# Designing a minibinder against Lachesin

The target was Lachesin from Araneoidea.

Target sequence: MGAYLCIAANGVLPSVSKRIILQVNFRPKIRVPNQLVGAASGSDVVLECRLEASPSPLTSWIRSEGIMLLNNRKYDITEEKNGYKINMKIKIYGLSEKDFGSYKCVAKNTLGEKEGFIRLYEIPPPTANPKVTQHYEVYLPRLRGK

Starting binder sequence: DEEEERLRREVIERIEALARELEKRGWEVERVKFERKGDNTYKLTIYAKNSDDDYLNISLPKASLEGIIVFLDRVLKDIAA

Co-folded model of the target and the binder:
């Protein structure tokens, strides 16, 4: 997409310039940065979908049962838009047993519809305090197949 | 500490098992980041890619070693199914 300048001059009137912006519309595309996510019961978690669409799509977050999630005290649903790029986020507060499982982000415009999938796994909260006295970073070997 | 060493071995074994299952399904594990964030608090991210350059990223932003083991067992069960 780019801007184009159209100029008209005829000696009778002042020069007129108009900017012409070429805009290409397309069906939504979705990328999910992290498809399998773990979090502890009682904690908060943020799930993310990144999408591209033009014209701007309708977006939603849906549970596996088809239930649409709405902004409230449990869910903080936000979007950050930069042109045709949209970063969809949902923050889920105070995870309980029913919150674990499948989530879907959906984007729909006049040209099509696309879905992204995330599975949220329950893990136990940190409860043991081993006798470790400092922060360190552990890098595990990269595992490779052919 | 003996218990911590045992848990680290169990984590490594599970990462290796997960990588083998992913490979069977066409996913190559490119990187594993395992960072200690505090007292018994870790972040684990596993990055995988298939032959079409699609990415599958597995994220555990905050967990104990025991939590990592539970997570990996759950993910492994789902992938192997």
């Amino acid at each position: 997409m780019g801007a184009y300048l159209c100029i008209a001059a005829n000696g009778v009137l002042p020069s007129v310039s108009k900017r012409i912006i070429l805009q290409v519309n397309f069906r939504p595309k979705i990328r999910v940065p992290n498809q399998l996510v773990g979090a502890a019961s009682g904690s908060d978690v943020v799930l993310e979908c990144r999408l591209e669409a033009s014209p701007s799509p309708l977006t939603s977050w849906i549970r596996s049962e088809g239930i649409m999630l709405l902004n409230n005290r449990k869910y903080d649903i936000t979007e950050e838009k930069n042109g045709y790029k949209i970063n969809m986020k949902i923050k889920i507060y105070g995870l309980s047993e029913k919150d674990f499982g499948s989530y879907k982000c959906v984007a729909k415009n006049t040209l099509g519809e696309k879905e992204g999938f995330i599975r949220l796994y329950e893990i136990p909260p940190p409860t043991a305090n081993p006798k470790v006295t400092q922060h360190y970073e552990v890098y595990l070997p990269r595992l490779r197949g052919k | 500490d003996e218990e911590e060493e045992r848990l680290r071995r169990e984590v490594i074994e599970r990462i290796e098992a997960l990588a083998r299952e992913l490979e069977k399904r066409g996913w190559e594990v490119e990187r594993v980041k395992f960072e200690r964030k505090g007292d018994n608090t870790y972040k684990l991210t596993i990055y995988a890619k298939n032959s079409d350059d699609d990415y599958l990223n597995i994220s555990l932003p905050k967990a104990s070693l025991e939590g990592i083991i539970v997570f990996l067992d759950r993910v492994l069960k789902d992938i192997a199914a």

All structures and binding outcomes here were predicted by computation, with no measurements behind them.

## Helix 1 and strand 1

The first trial made the edit R8S in binder helix 1, where Arg8 only grazed target Tyr136. Predicted binding was essentially unchanged, and the parent sequence was kept. Serine had no lasting contact, suggesting that the arginine's long reach had contributed little.

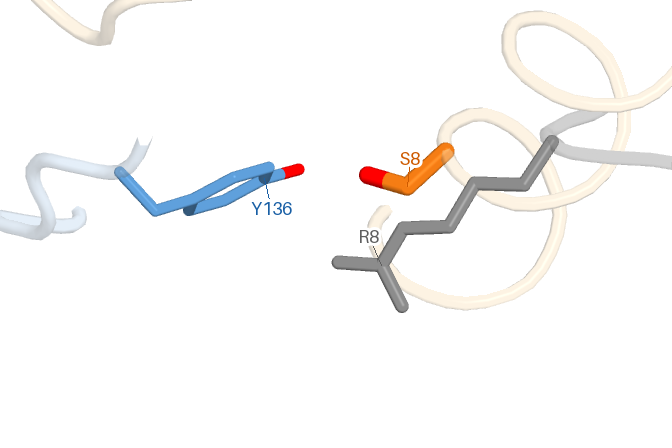
R8S near target Tyr136, with the old side chain in gray, the new one in orange and the target in blue. The close-ups each come from a single predicted structure, whose polar contacts are dashed; the text goes by what most predictions agree on, which may be fewer bonds.

E28M replaced a strand 1 glutamate that had no stable partner on the target. The edit was predicted to be harmless but no improvement, and was not retained. Methionine only brushed target Arg144 and Gly145, probably too lightly to bury much nonpolar surface.

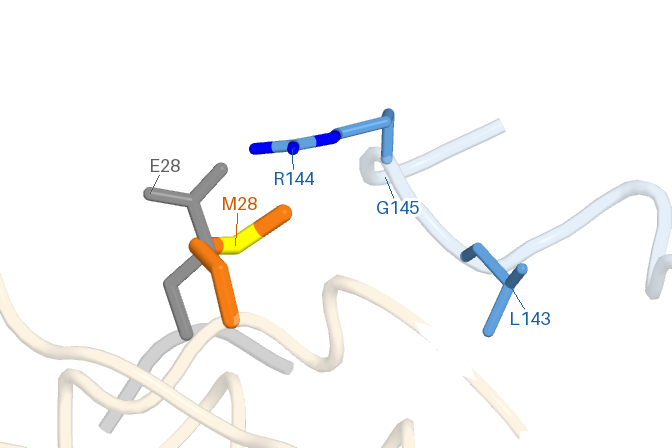
E28M beside target Leu143, Arg144 and Gly145.

## Helix 2 and peripheral positions

The next trial combined E23F and D78G. Binder Glu23 in helix 1 had no regular contact, whereas Asp78 in helix 2 formed a salt bridge with target Arg119 and both hydrogen-bonded to and rested against target Tyr121. Computed binding went down sharply, and the pair was discarded. The variant could not be placed reliably on the target. Losing the carboxylate was a likely cause, and glycine can also loosen a helix, but this trial did not separate the edits.

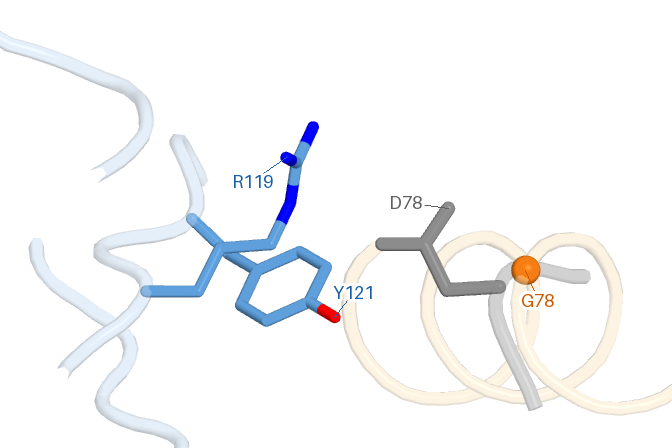
D78G overlaid on the parent pose, with target Arg119 and Tyr121.

R74E reversed the charge of a helix 2 residue lying against target Tyr121. Predicted binding held about level, so the parent sequence stood. Glutamate still leaned on the ring, suggesting that this contact depended on the side chain's carbon stem more than on its charge.

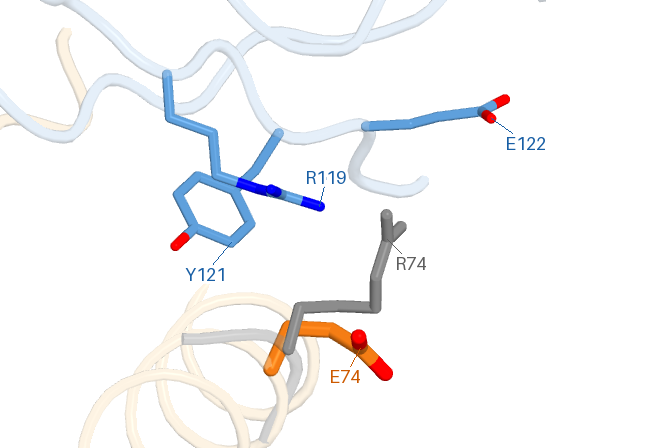
R74E with target Arg119, Tyr121 and Glu122.

G67W put tryptophan in place of a helix 2 glycine that lightly touched target Ile123 and Pro124. It brought a large predicted loss and was dropped. No dependable binding arrangement emerged, plausibly because the helix passed too close to the target to accommodate an indole ring.

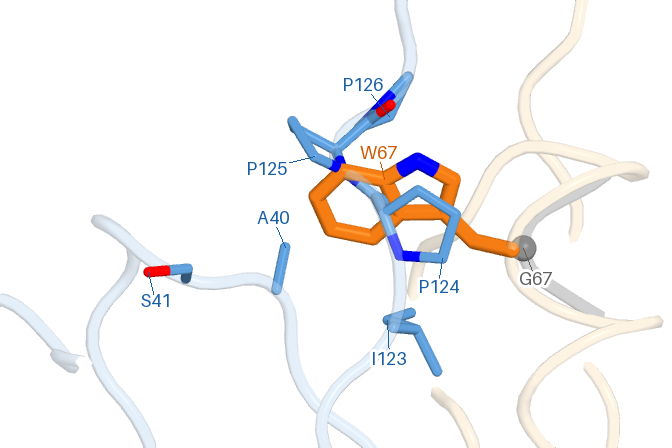
G67W overlaid on the parent pose, near target Ala40, Ser41, Ile123 and Pro124.

D78R changed only the binder aspartate that engaged target Arg119 and Tyr121. This was computed to be strongly unfavorable, and Asp78 stayed. The complex became uncertain. Arginine would remove the salt bridge and set like charges side by side; as with the earlier glycine variant, the result pointed to a need for the acidic group.

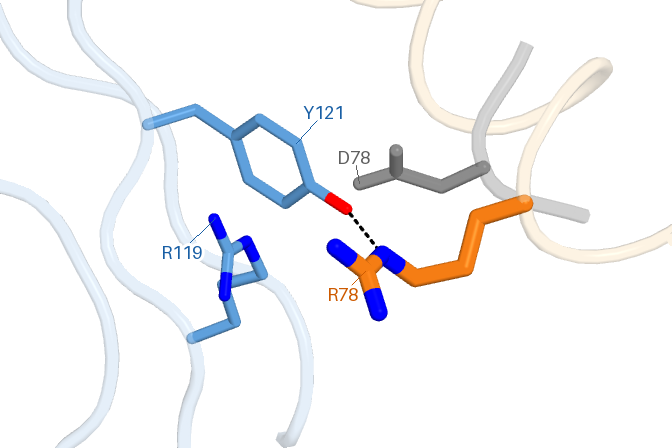
D78R with target Arg119 and Tyr121.

R8A, P61D and G67A were tested together. Each old residue made only glancing target contact: Arg8 with Tyr136, loop residue Pro61 with Gly38, and Gly67 with Ile123 and Pro124. Predicted binding was reduced, and none was kept. Binder Ala67 now pressed against target Ile123 and Pro124, but Ala8 and Asp61 had no stable partners, and binder Asn57 stopped packing against target Asn34. Crowding at position 67 or the loss of proline's rigidity could have been responsible.

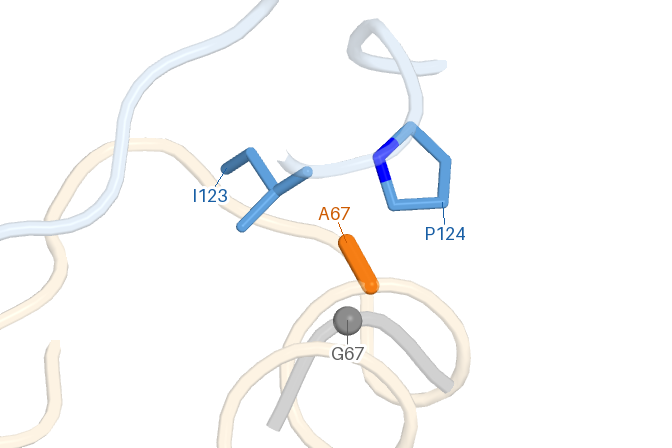
G67A beside target Ile123 and Pro124.

In binder strand 1, R36K exchanged an arginine that skimmed target Val132 and Gln134 for another basic residue. Computed binding hardly moved, leaving the parent sequence in place. Lysine made no persistent contact, so those faint interactions appeared dispensable.

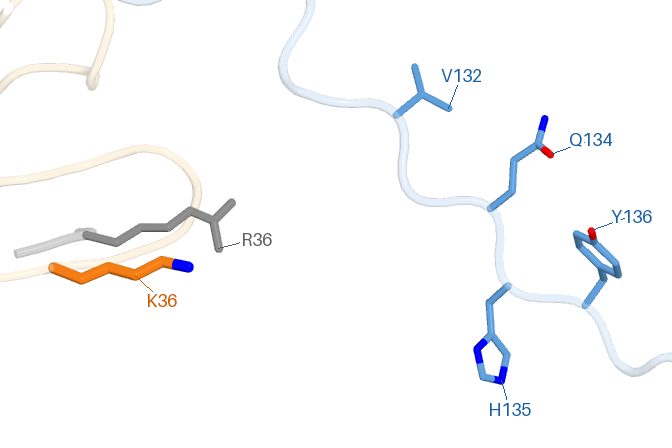
R36K near target Val132, Gln134, His135 and Tyr136.

R74K made the same exchange at the helix 2 arginine resting on target Tyr121. Computed binding went up, and the variant became the parent sequence. Lysine kept the ring contact and added a hydrogen bond to the backbone of target Glu122. Since arginine and glutamate had performed alike here, the placement of lysine's amino group was a likelier explanation than positive charge alone.

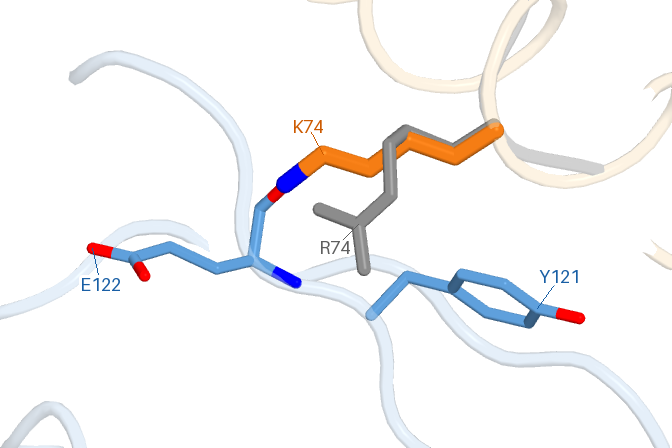
R74K with target Tyr121 and Glu122, the old binder overlaid on the new pose.

## The patch around target Gly38 and Tyr121

One trial joined L60V, F71L and D78S. Binder Leu60 in strand 3 lay against target Gly38 and Ile123, while Phe71 in helix 2 covered target Val37, Gly38, Tyr121 and Ile123. Binder Asp78 held target Arg119 and Tyr121. Predicted binding was greatly reduced, and the set was rejected. No trustworthy pose remained. The smaller hydrophobic residues may have underfilled the patch, although removing the salt bridge might have been enough by itself.

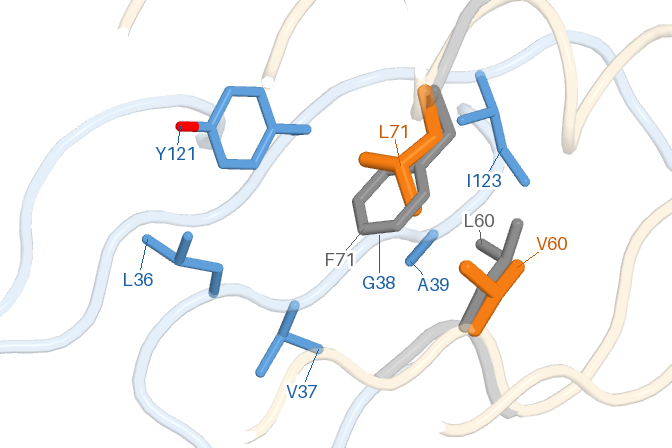
F71L and L60V overlaid on the parent pose, with target Val37, Gly38, Tyr121 and Ile123.

R14D and F71Y altered binder Arg14, a helix 1 residue without a stable target contact, and the same centrally placed Phe71. The pair was predicted to be very harmful and was not carried forward. The binder's position on the target was left unclear. Burying tyrosine's hydroxyl without a partner could have been costly, but an effect of aspartate on helix 1 could not be excluded.

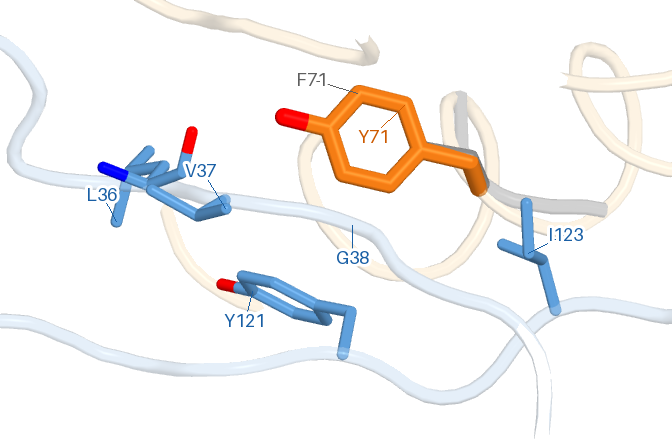
F71Y overlaid on the parent pose, among target Leu36, Val37, Gly38, Tyr121 and Ile123.

## Strand 3 and its neighbors

N57T, S64M and I69Y came next. Binder Asn57 in strand 3 hydrogen-bonded to the backbone of target Pro33 and, through its own backbone, to target Gln35. Binder Ser64, in a loop, touched target Pro126, and Ile69 in helix 2 had no regular partner. The result was a large predicted loss, so the parent sequence stayed.

Binder Thr57 lost the Pro33 hydrogen bond but packed against target Pro33 and Asn34, kept the Gln35 bonds and added backbone pairing with Leu36. Binder Met64 still met target Pro126, and Tyr69 stayed unengaged. Elsewhere, binder Ser59 gained a hydrogen bond to target Asn34, and binder Phe71 reached target Leu36. The lost bond may have mattered, but the contacts did not readily explain so steep a fall.

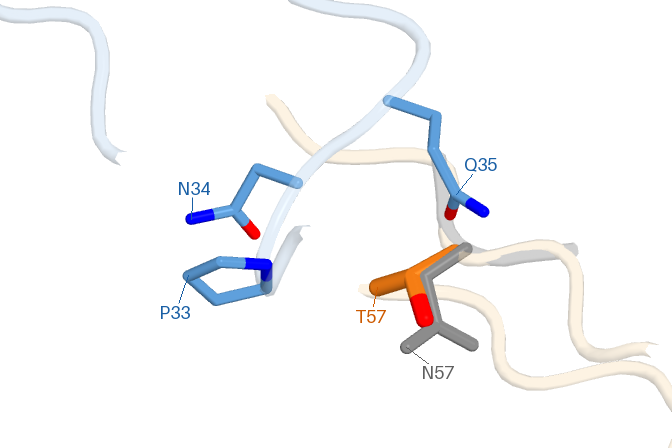
N57T with target Pro33, Asn34 and Gln35, the old binder overlaid on the new pose.

S59L changed a strand 3 serine that sat against target Asn34 and paired, backbone to backbone, with target Leu36 and Gly38. The edit was predicted to be helpful and entered the parent sequence. Leucine made the same contacts, which left the gain unexplained. It may have covered more surface or better supported the strand conformation.

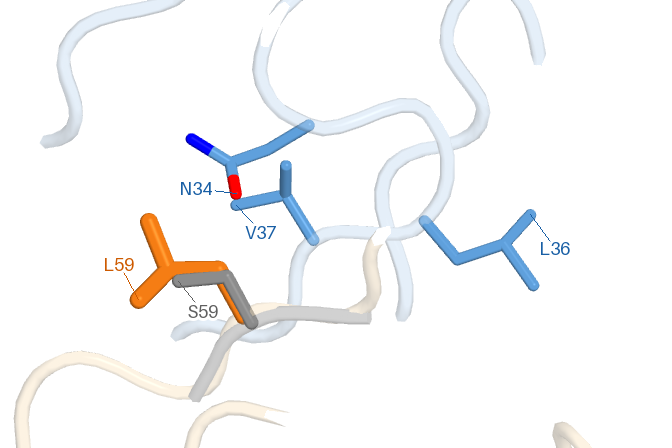
S59L beside target Asn34, Leu36 and Val37.

W27Y, D54E and Y55D were introduced together. Neither binder Trp27, in a loop, nor Asp54, in strand 3, engaged the target consistently, while the backbone of Tyr55 hydrogen-bonded to target Gln35. Predicted binding was improved, and all three edits were carried forward. Binder Asp55 kept that bond and formed a salt bridge with target Arg31, whereas Tyr27 and Glu54 remained without partners. The new charge pair was a plausible contributor, though no variant tested it alone.

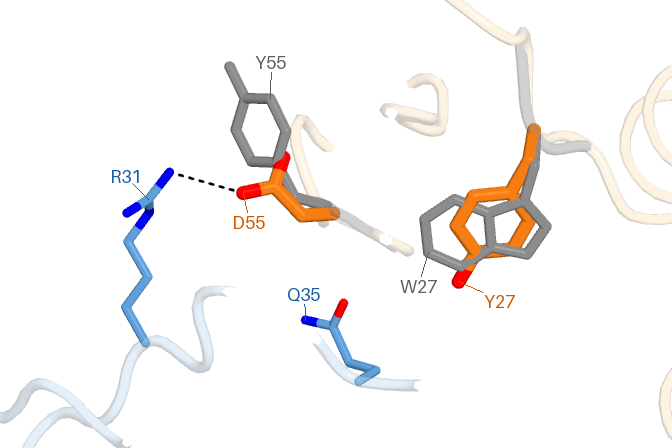
Y55D and W27Y with target Arg31 and Gln35, the old binder overlaid on the new pose.

L56N replaced a strand 3 leucine nestled against target Gln35 and Leu36 with a polar residue of similar size. Computed binding went down, and leucine was retained. Asparagine scarcely reached either residue, suggesting that close packing here required a nonpolar side chain.

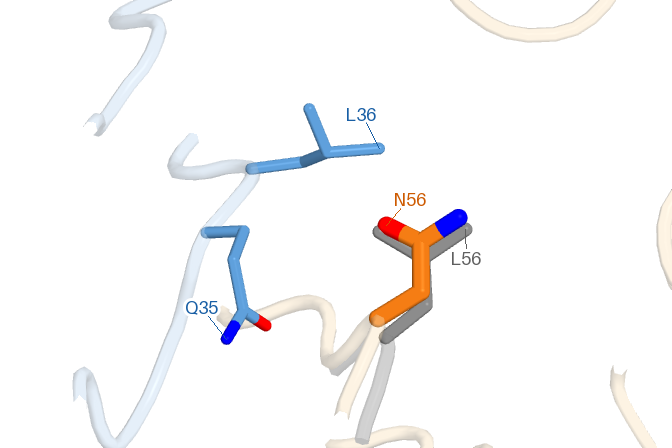
L56N beside target Gln35 and Leu36.

K33E in binder strand 1 and T45Q in strand 2 changed residues that had no lasting target contacts. Together they gave a predicted gain and joined the parent sequence. Binder Gln45 hydrogen-bonded to target Asn34, and binder Asn57 regained its packing on that residue, while Glu33 found no partner. Glutamine's longer reach may have helped, but its effect was not separated from the charge reversal at position 33.

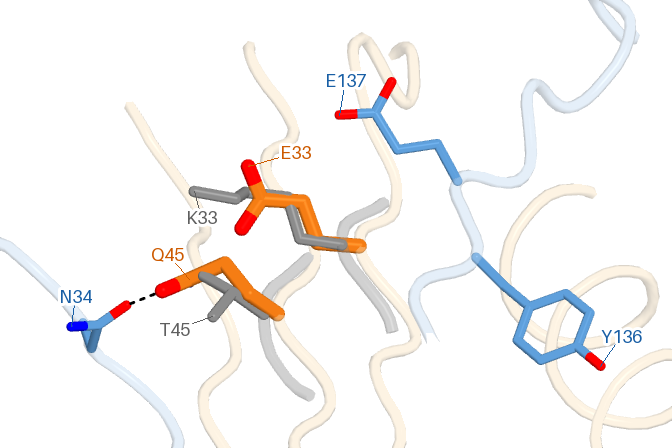
T45Q and K33E with target Asn34, Tyr136 and Glu137.

L59I and L60R edited adjacent strand 3 residues. Binder Leu59 touched target Asn34 and paired with the backbone of Leu36 and Gly38, and binder Leu60 lay against target Gly38 and Ile123. The combination was computed to be highly unfavorable and was discarded. No reliable complex was obtained. Forcing a long, charged arginine into a nonpolar patch seemed the likeliest cause, although isoleucine's branching might also have contributed.

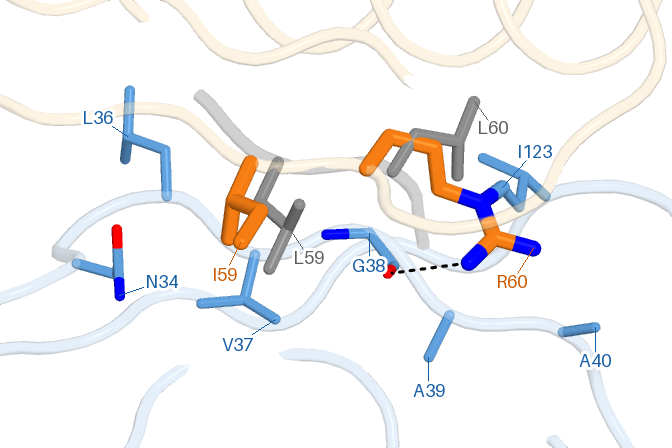
L59I and L60R with target Asn34, Leu36, Gly38 and Ile123.

## The interface as a whole

The best design carried W27Y, K33E, T45Q, D54E, Y55D, S59L and R74K. Its predicted binding was far better than that of the starting binder, and its interface was modelled with confidence.

Final binder sequence: DEEEERLRREVIERIEALARELEKRGYEVERVEFERKGDNTYKLQIYAKNSDDEDLNILLPKASLEGIIVFLDKVLKDIAA

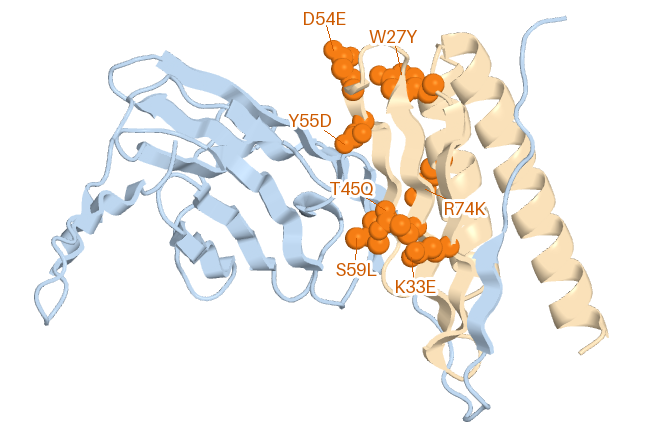
The final complex, with the target in pale blue, the binder in pale orange and side chains changed from the start as orange spheres.

The predictions favored a binder whose strand 3 paired through the backbone at positions 57 and 59 with target Gln35, Leu36 and Gly38. Leucine was preferred to asparagine at binder position 56 and to serine at 59. The best design also kept Asn57 for its bond to target Pro33, and nonpolar Leu60 and Phe71 over target Gly38 and Ile123, although these positions were only edited in combinations.

On helix 2, the predictions favored acidic Asp78 facing target Arg119 and Tyr121, Lys74 reaching the backbone of target Glu122, and tiny Gly67 beside target Ile123 and Pro124. Polar Gln45 and acidic Asp55 on the binder belonged to favorable groups of edits, though the latter's salt bridge to target Arg31 was not among the final contacts. The changes to avoid, by these predictions, were bulk at binder position 67, loss of the acid at 78 and a polar residue at 56, and probably also smaller or more polar side chains at 60 and 71.